Editing a nanobody against an actinomycete acylphosphatase

The target was an acylphosphatase from Actinomycetes, a small enzyme that hydrolyzes acyl phosphates. The binding site spanned a helix, the loop after it and a neighboring strand, and the binder was a nanobody of 121 residues. All structures and binding effects described here were computed, not measured.

Target sequence: MSTQVRALIWVEGTVQGVGYRWWVTQHAERLGLVGHARNLSDGRVEIEAQGGSEAVQELIDMVTERRPRARRPGYTTGFLVEHHPPRPRAAGFHPW

Starting nanobody: QVQLQESGGGLVQAGGSLRLSCAASRSINIFYAMNWYRQPPGMQRELVATIKVSGRTKYADSVKGRFTISRDRARNTVYLQMNSLKPEDTGVYYCNALAGGFSNSREYDYWGQGTQVTVSS

This is the structural model for those sequences.
């Protein structure tokens, strides 16, 4: 039985209009995650990532680390990470 | 302003166990990492264990297999379970939280006051 994990991440900073959602989507797809990255009206980006425990942990690390090894667009000034039960019917990763 | 309050220290016999707690005044889901450090008598402070916001953990070689860092996100608390304690584990244990993103000015380290752990032979 595979362990499925779901995380929601809200990222603050200069993260809209800088290629951030596409960057997140690219890595989420590489990691085999389903979910979305969406610009919110208050300037944040909302990320939902569901998949295997290690893949979700990796995406969270990429988004939250102080000194990202991969070039991360924009500037991150803060975040909030929540863990939630997996959704039973989820497909694809969507850059909304 | 973030306040960190350690508890759970005390005197214990070698081979015994203790569980340290670190209660945060803010959600721990906003720190990219929380750490336990210790300062043995007459020595400099050293990193013991790390838990990242992702849930990934790391340990100093000297405690690997004996200590476990964990968290309760609902209570904004981080724990250090210390098993098979040795006299060498004696020291003041500090909770530390790392905040901030990649802005060039806003990397914050928050520290608790420390809790004494004494392991007698």
């Amino acid at each position: 039985m595979s362990t499925q994990v779901r995380a929601l991440i809200w990222v603050e900073g200069t993260v809209q209009g800088v290629g951030y959602r596409w960057w997140v989507t690219q890595h989420a797809e590489r990691l085999g995650l389903v979910g979305h990255a969406r610009n919110l009206s208050d300037g944040r980006v909302e990320i939902e990532a569901q998949g295997g425990s290690e893949a979700v942990q990796e995406l969270i690390d990429m988004v939250t680390e102080r000194r990202p090894r991969a070039r991360r667009p924009g500037y991150t000034t803060g975040f909030l990470v929540e863990h939630h039960p997996p959704r039973p019917r989820a497909a694809g990763f969507h850059p909304w | 302003q973030v306040q960190l309050q350690e508890s759970g220290g005390g005197l214990v016999q070698a081979g015994g166990s203790l569980r340290l707690s670190c209660a945060a005044s803010r959600s721990i889901n906003i720190f990219y990492a929380m750490n336990w450090y210790r300062q043995p008598p007459g020595m400099q402070r050293e990193l013991v264990a790390t838990i990242k916001v992702s849930g990934r953990t790391k340990y100093a070689d000297s405690v690997k297999g004996r200590f476990t860092i964990s968290r309760d996100r609902a209570r904004n608390t981080v724990y250090l379970q210390m098993n098979s304690l040795k006299p060498e584990d004696t020291g003041v244990y500090y909770c530390n939280a790392l905040a901030g993103g990649f802005s060039n000015s806003r990397e914050y380290d928050y520290w608790g006051q420390g809790t004494q752990v004494t392991v007698s032979s």

Residues are numbered sequentially along each chain, not by an antibody scheme. Every edit was made in the nanobody, and each mutant was compared with the parent, meaning the best design up to that point.

In the starting model, the nanobody's CDR1 lay along the target strand at L80 and V81. CDR2 faced the helix, including the acidic E58 and D61, while CDR3 reached the target's R66 and T76. R73, in the nanobody framework, rested against the target's H83.

The first mutant combined N29R in CDR1 with S54N in CDR2, and in terms of predicted binding it was a large step backward. In the parent, N29 packed on the target's V81 and made a backbone hydrogen bond with it. S54 sat against Q57 and I60 of the target helix and hydrogen-bonded to D61. The mutant could not be placed on the target with confidence. Both new side chains were larger and may have crowded the interface, but either could have been responsible.

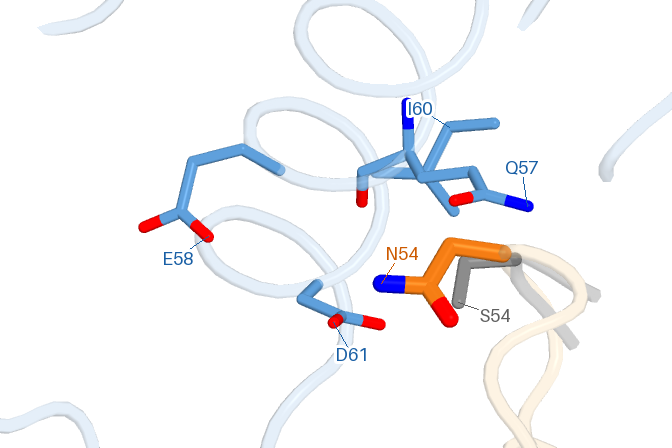
S54N laid onto the parent's pose near target Q57, E58, I60 and D61, with the old side chain gray, the new one orange and target residues blue. These views use one predicted model apiece and draw its polar contacts as dashes; the description keeps to bonds found in a majority of the models.

For N29S with I30R, both in CDR1, the predicted change in binding was a large decrease. I30 had packed on the target's L80. In a shifted pose, R30 formed a salt bridge with the target's E82 and a backbone hydrogen bond with H83, which S29 only grazed. The nanobody's Y32 moved onto target I60, T64 and V81, while its V53 lost hold of T64, F79 and V81. The new contacts apparently did not make up for the displaced packing.

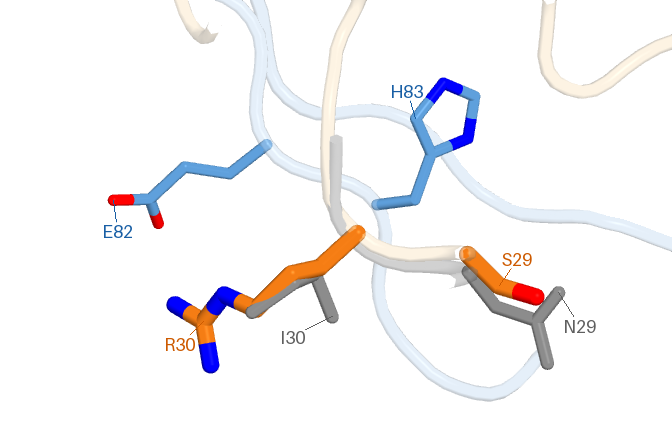
I30R and N29S near target E82 and H83, with the parent laid onto the new pose.

Engineered into the parent, S54M and F102D were predicted to loosen binding greatly. F102, in CDR3, had packed on the target's P68, R72 and T76 and made a backbone hydrogen bond with T76. Aspartate removed that aromatic surface, while methionine put a long side chain with no hydroxyl where S54 had bonded to the target's D61. No reliable pose emerged.

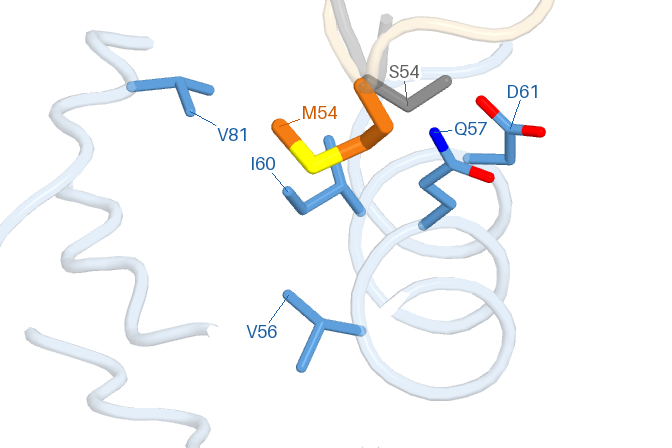
S54M laid onto the parent's pose near target V56, Q57, I60, D61 and V81.

The mutant carrying I30P and K52Q had much lower predicted affinity than the parent. I30 had covered the target's L80, and K52, in CDR2, had only brushed D61. The model found no convincing placement for this mutant. Proline restricts the backbone and may have distorted CDR1, while glutamine removed a positive charge near an acidic helix.

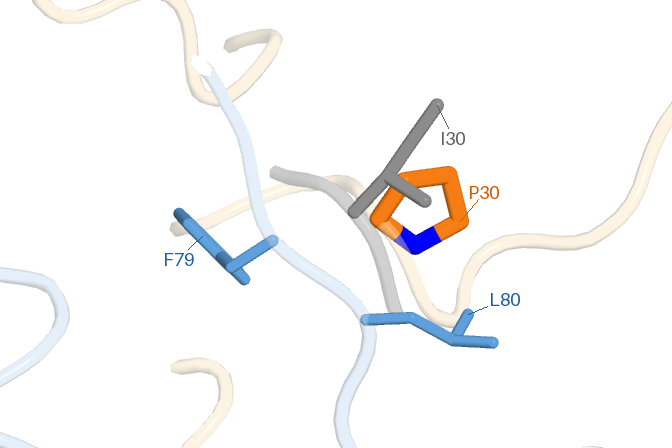
I30P near target F79 and L80.

In terms of predicted binding, Y32E in CDR1 with D109Q in CDR3 was an improvement over the parent. Y32 had packed on the target's R66, and E32 packed on both E65 and R66. D109 had formed a salt bridge with R66, whereas Q109 made no lasting contact. In effect an acidic group had moved from CDR3 to CDR1, where it may have suited the target's arginine better, although neither edit was tested alone.

The surroundings adjusted too. The nanobody's K52 gained a salt bridge with the target's D61, G101 took over from A99 in bonding to R66 through its backbone, and Y108 replaced E107 in packing on R66. The nanobody's R56 stopped packing on E58 but kept its salt bridges. This mutant became the parent.

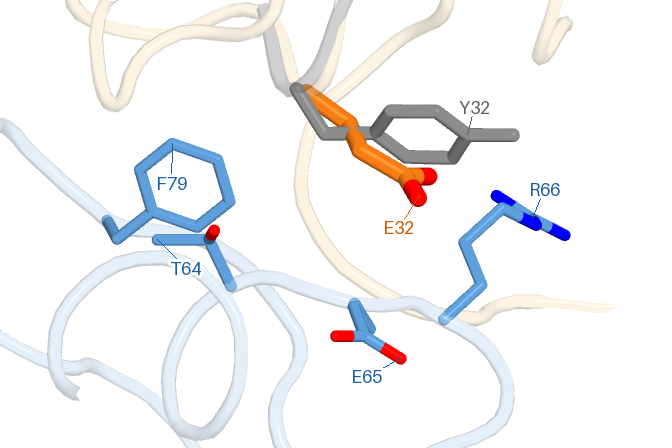
Y32E near target T64, E65, R66 and F79.

The computed change in binding for S54Y with G100D was a steep decrease. S54 had fitted against the target helix, and G100, in CDR3, had lightly touched target T77, G78 and F79. The mutant had no dependable pose. As with asparagine and methionine, a larger residue at position 54 accompanied the loss, suggesting limited room there, though the new charge at position 100 could also have contributed.

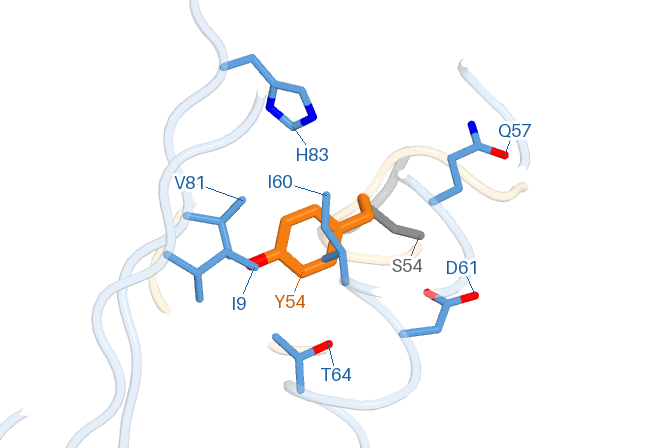
S54Y laid onto the parent's pose near target I9, Q57, I60, D61, T64, V81 and H83.

Introducing I30Y and G101P was predicted to weaken binding severely. The pose shifted, and position 30, formerly on the target's L80, now packed on W22, outside the original site. P101 made no stable contact where G101 had bonded to the target's R66. The nanobody's E32 also left E65 and R66, and F102 lost its backbone bond with T76. Proline may have denied CDR3 a shape that glycine allowed, or tyrosine may have fitted poorly at L80.

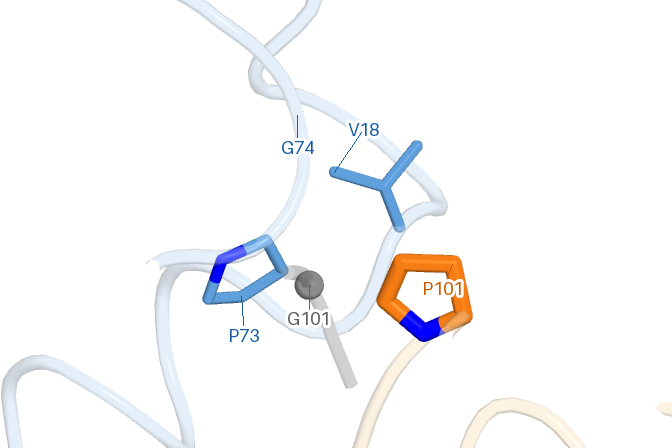
G101P near target V18, P73 and G74, with the parent laid onto the new pose.

The CDR3 mutant with G100Y and F102P had far lower modelled affinity than the parent. G100 had skimmed the target strand, and F102 in this parent packed on the target's R66 while bonding to the backbone of T76. No pose could be assigned with confidence. Proline has neither an aromatic ring nor a backbone NH, so it could have disrupted both interactions.

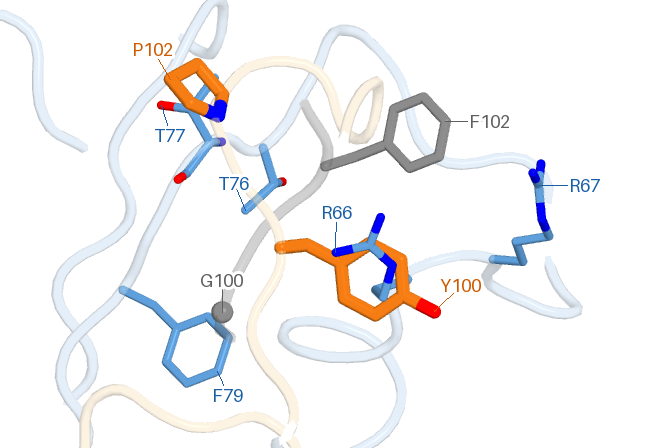
F102P and G100Y laid onto the parent's pose near target R66, R67, T76, T77 and F79.

For predicted binding, R56E in CDR2 with R106K in CDR3 was a major setback. R56 had formed salt bridges with the target's E58 and D61, whereas R106 had no steady partner in this parent. The mutant's placement was uncertain. Charge reversal was the likelier cause, since it set a glutamate against acidic residues, and the exchange of arginine for lysine was conservative.

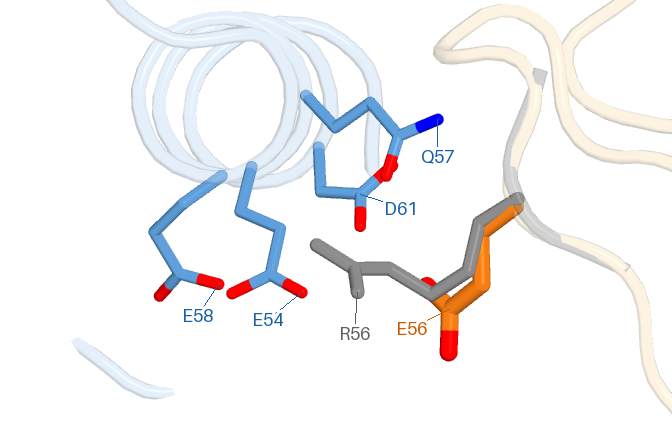
R56E laid onto the parent's pose near target E54, Q57, E58 and D61.

With K52Y and G101F, the expected change in binding was a sharp drop. K52 had packed on the target's D61 and paired with its charge, and G101 had made a backbone bond to R66. The model could not settle on a pose. Tyrosine could not supply the salt bridge, and phenylalanine added bulk where there had been no side chain.

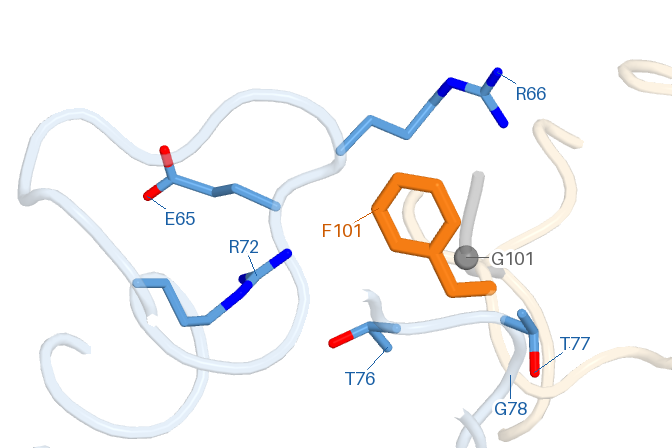
G101F laid onto the parent's pose near target E65, R66, R72, T76, T77 and G78.

Built into the parent, the CDR3 edits A99Q and Y108E were predicted to tighten binding. Q99 only grazed the target's R66, as A99 had, and E108 grazed it where Y108 had packed on it. These contacts did not explain the gain. Extra negative charge near the target's arginine may have helped, or the loop may have been better supported. Both edits were carried forward in the new parent.

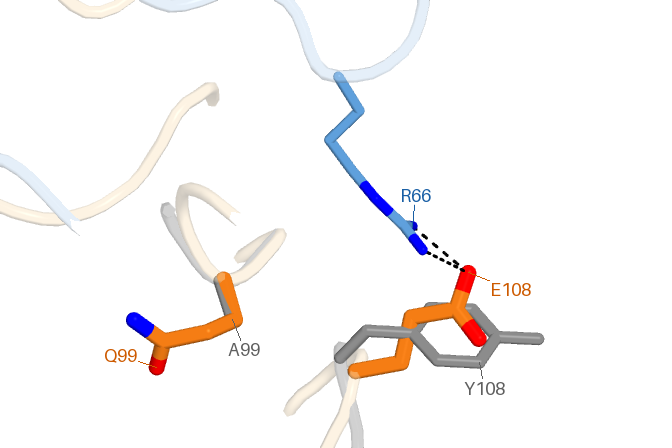
Y108E and A99Q near target R66.

The CDR2 mutant with K52Y and V53I had much weaker predicted affinity than the parent. K52 had paired with the target's D61, and V53 had nestled against T64, F79 and V81. No trustworthy pose was found. The salt bridge was again unavailable, and isoleucine's extra carbon may have been hard to accommodate.

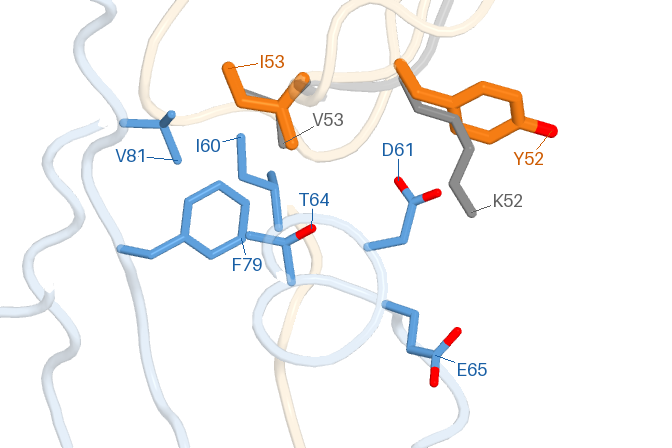
V53I and K52Y near target I60, D61, T64, E65, F79 and V81.

In terms of predicted binding, F102H with R106H was a step backward. H102 packed on the target's Y75, in place of the packing on R66 and backbone bond with T76 that F102 had made. In this parent R106 hydrogen-bonded to the backbone of the target's T77, and the shorter H106 had no regular contact. The nanobody's G101 gained a backbone bond with target T64, but V53 lost its packing on F79. CDR3 seemed to have traded its anchors for less useful ones.

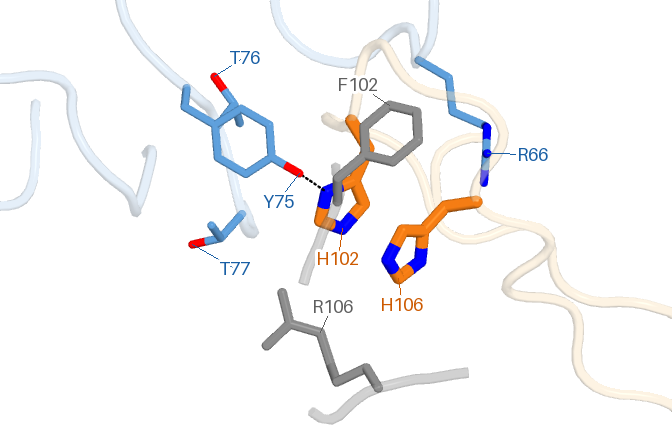
F102H and R106H near target R66, Y75, T76 and T77, with the parent laid onto the new pose.

For V53I with G101S, the computed change in binding was a large decrease. I53 packed on target T64, F79 and V81, just as valine had. G101 now only skimmed the target's R66 and the stretch from T76 to F79, whereas S101 hydrogen-bonded to the backbone of T77, and the nanobody's R106 lost its own bond there. So small an exchange did not readily account for the size of the loss. Strain from either larger side chain was possible.

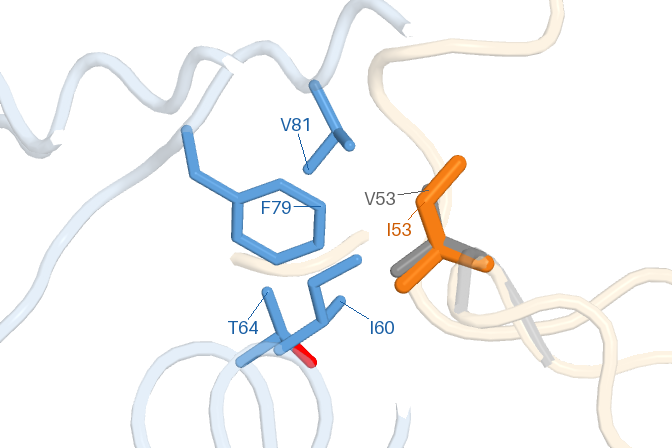
V53I near target I60, T64, F79 and V81.

Placed in the parent, K52Y and F102L were predicted to loosen binding markedly. Tyrosine removed the charge that paired with the target's D61, and leucine replaced the flat ring that lay on R66. The pose was again unresolved. This had now happened with K52Y beside three different partner edits, which pointed toward a need for the lysine without clearing those partners.

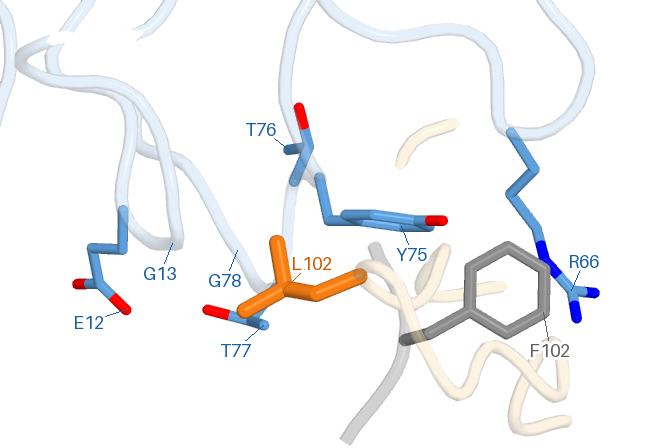
F102L laid onto the parent's pose near target E12, G13, R66, Y75, T76, T77 and G78.

The mutant with G100Y and F102Q had lower predicted affinity than the parent. Where G100 had made only glancing contact, Y100 hydrogen-bonded to the target backbone at T64, E65 and R66 and packed on T64, R66, T76, T77 and F79. However, Q102 merely brushed T77, giving up the hold of F102 on R66 and T76. The nanobody's K52 also lost its packing on D61, and R106 its bond to T77. Tyrosine could evidently be accommodated at position 100, which cast suspicion on proline in the earlier G100Y mutant, but its contacts did not appear to offset these losses.

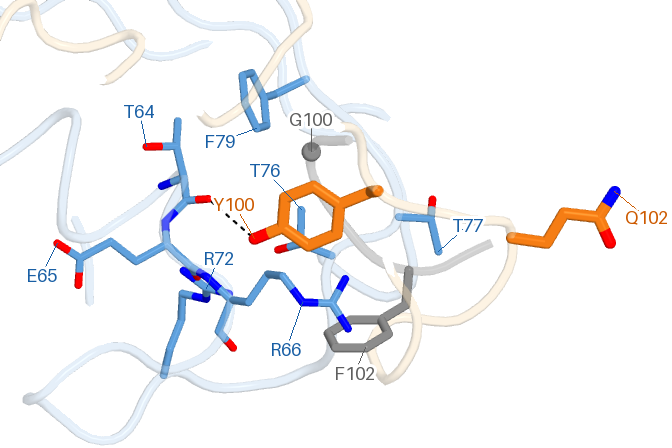
G100Y and F102Q near target T64, E65, R66, R72, T76, T77 and F79.

Judged by predicted binding, S103D with R106D in CDR3 was a large step down. S103 had hardly touched the target's T77, whereas D103 formed a salt bridge with R72, packed on Y75 and T76 and bonded to the backbone of T76. The nanobody's E107 also gained packing and a salt bridge with R66. Yet D106 lost the bond to T77, and F102 lost its backbone bond with T76. The new charge pairs may have drawn the loop away from a better fit along the strand.

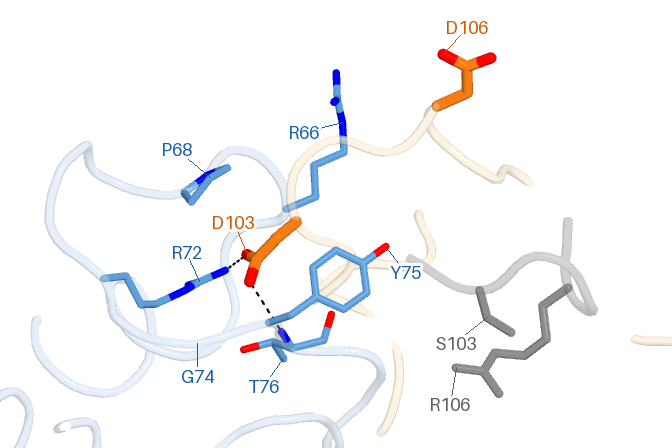
S103D and R106D near target R66, P68, R72, G74, Y75 and T76, with the parent laid onto the new pose.

The best design overall carried Y32E, A99Q, Y108E and D109Q. It was predicted to bind far better than the starting nanobody, with a confidently modelled interface in which E32 also hydrogen-bonded to the backbone of the target's R66.

Final nanobody: QVQLQESGGGLVQAGGSLRLSCAASRSINIFEAMNWYRQPPGMQRELVATIKVSGRTKYADSVKGRFTISRDRARNTVYLQMNSLKPEDTGVYYCNALQGGFSNSREEQYWGQGTQVTVSS

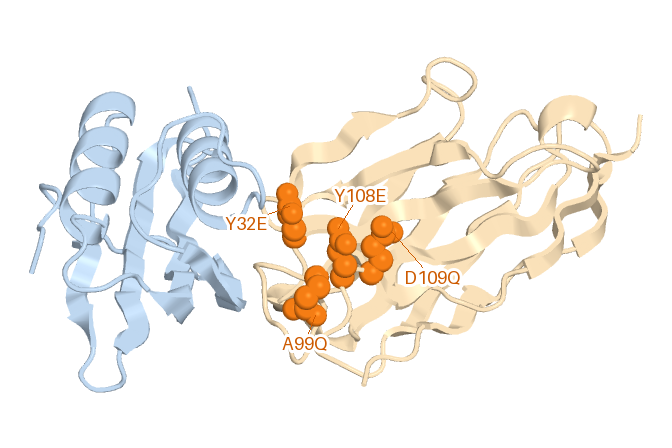
The final complex, with the target pale blue, the nanobody pale orange and the side chains that differ from the start shown as orange spheres.

Because the edits came in pairs, preferences at single positions remain inferences. Facing the target's acidic E58 and D61, the predictions favored positive side chains at nanobody positions 52 and 56, with a small hydroxyl at 54. They favored a compact valine at 53 against target T64, F79 and V81, and the original N29 and I30 along the strand. Around the target's R66, they favored glutamate at 32 and 108, together with glutamine at 99 and 109, although of these only E32 made firm contact. CDR3 fared best with glycine at 100 and 101, phenylalanine at 102 packing on R66 and bonding to the T76 backbone, and arginine at 106 reaching T77. The predictions argued against added bulk at 53, 54 or 101, prolines in the contacting loops, loss of positive charge opposite the helix, and new salt bridges gained at the expense of existing packing and backbone bonds.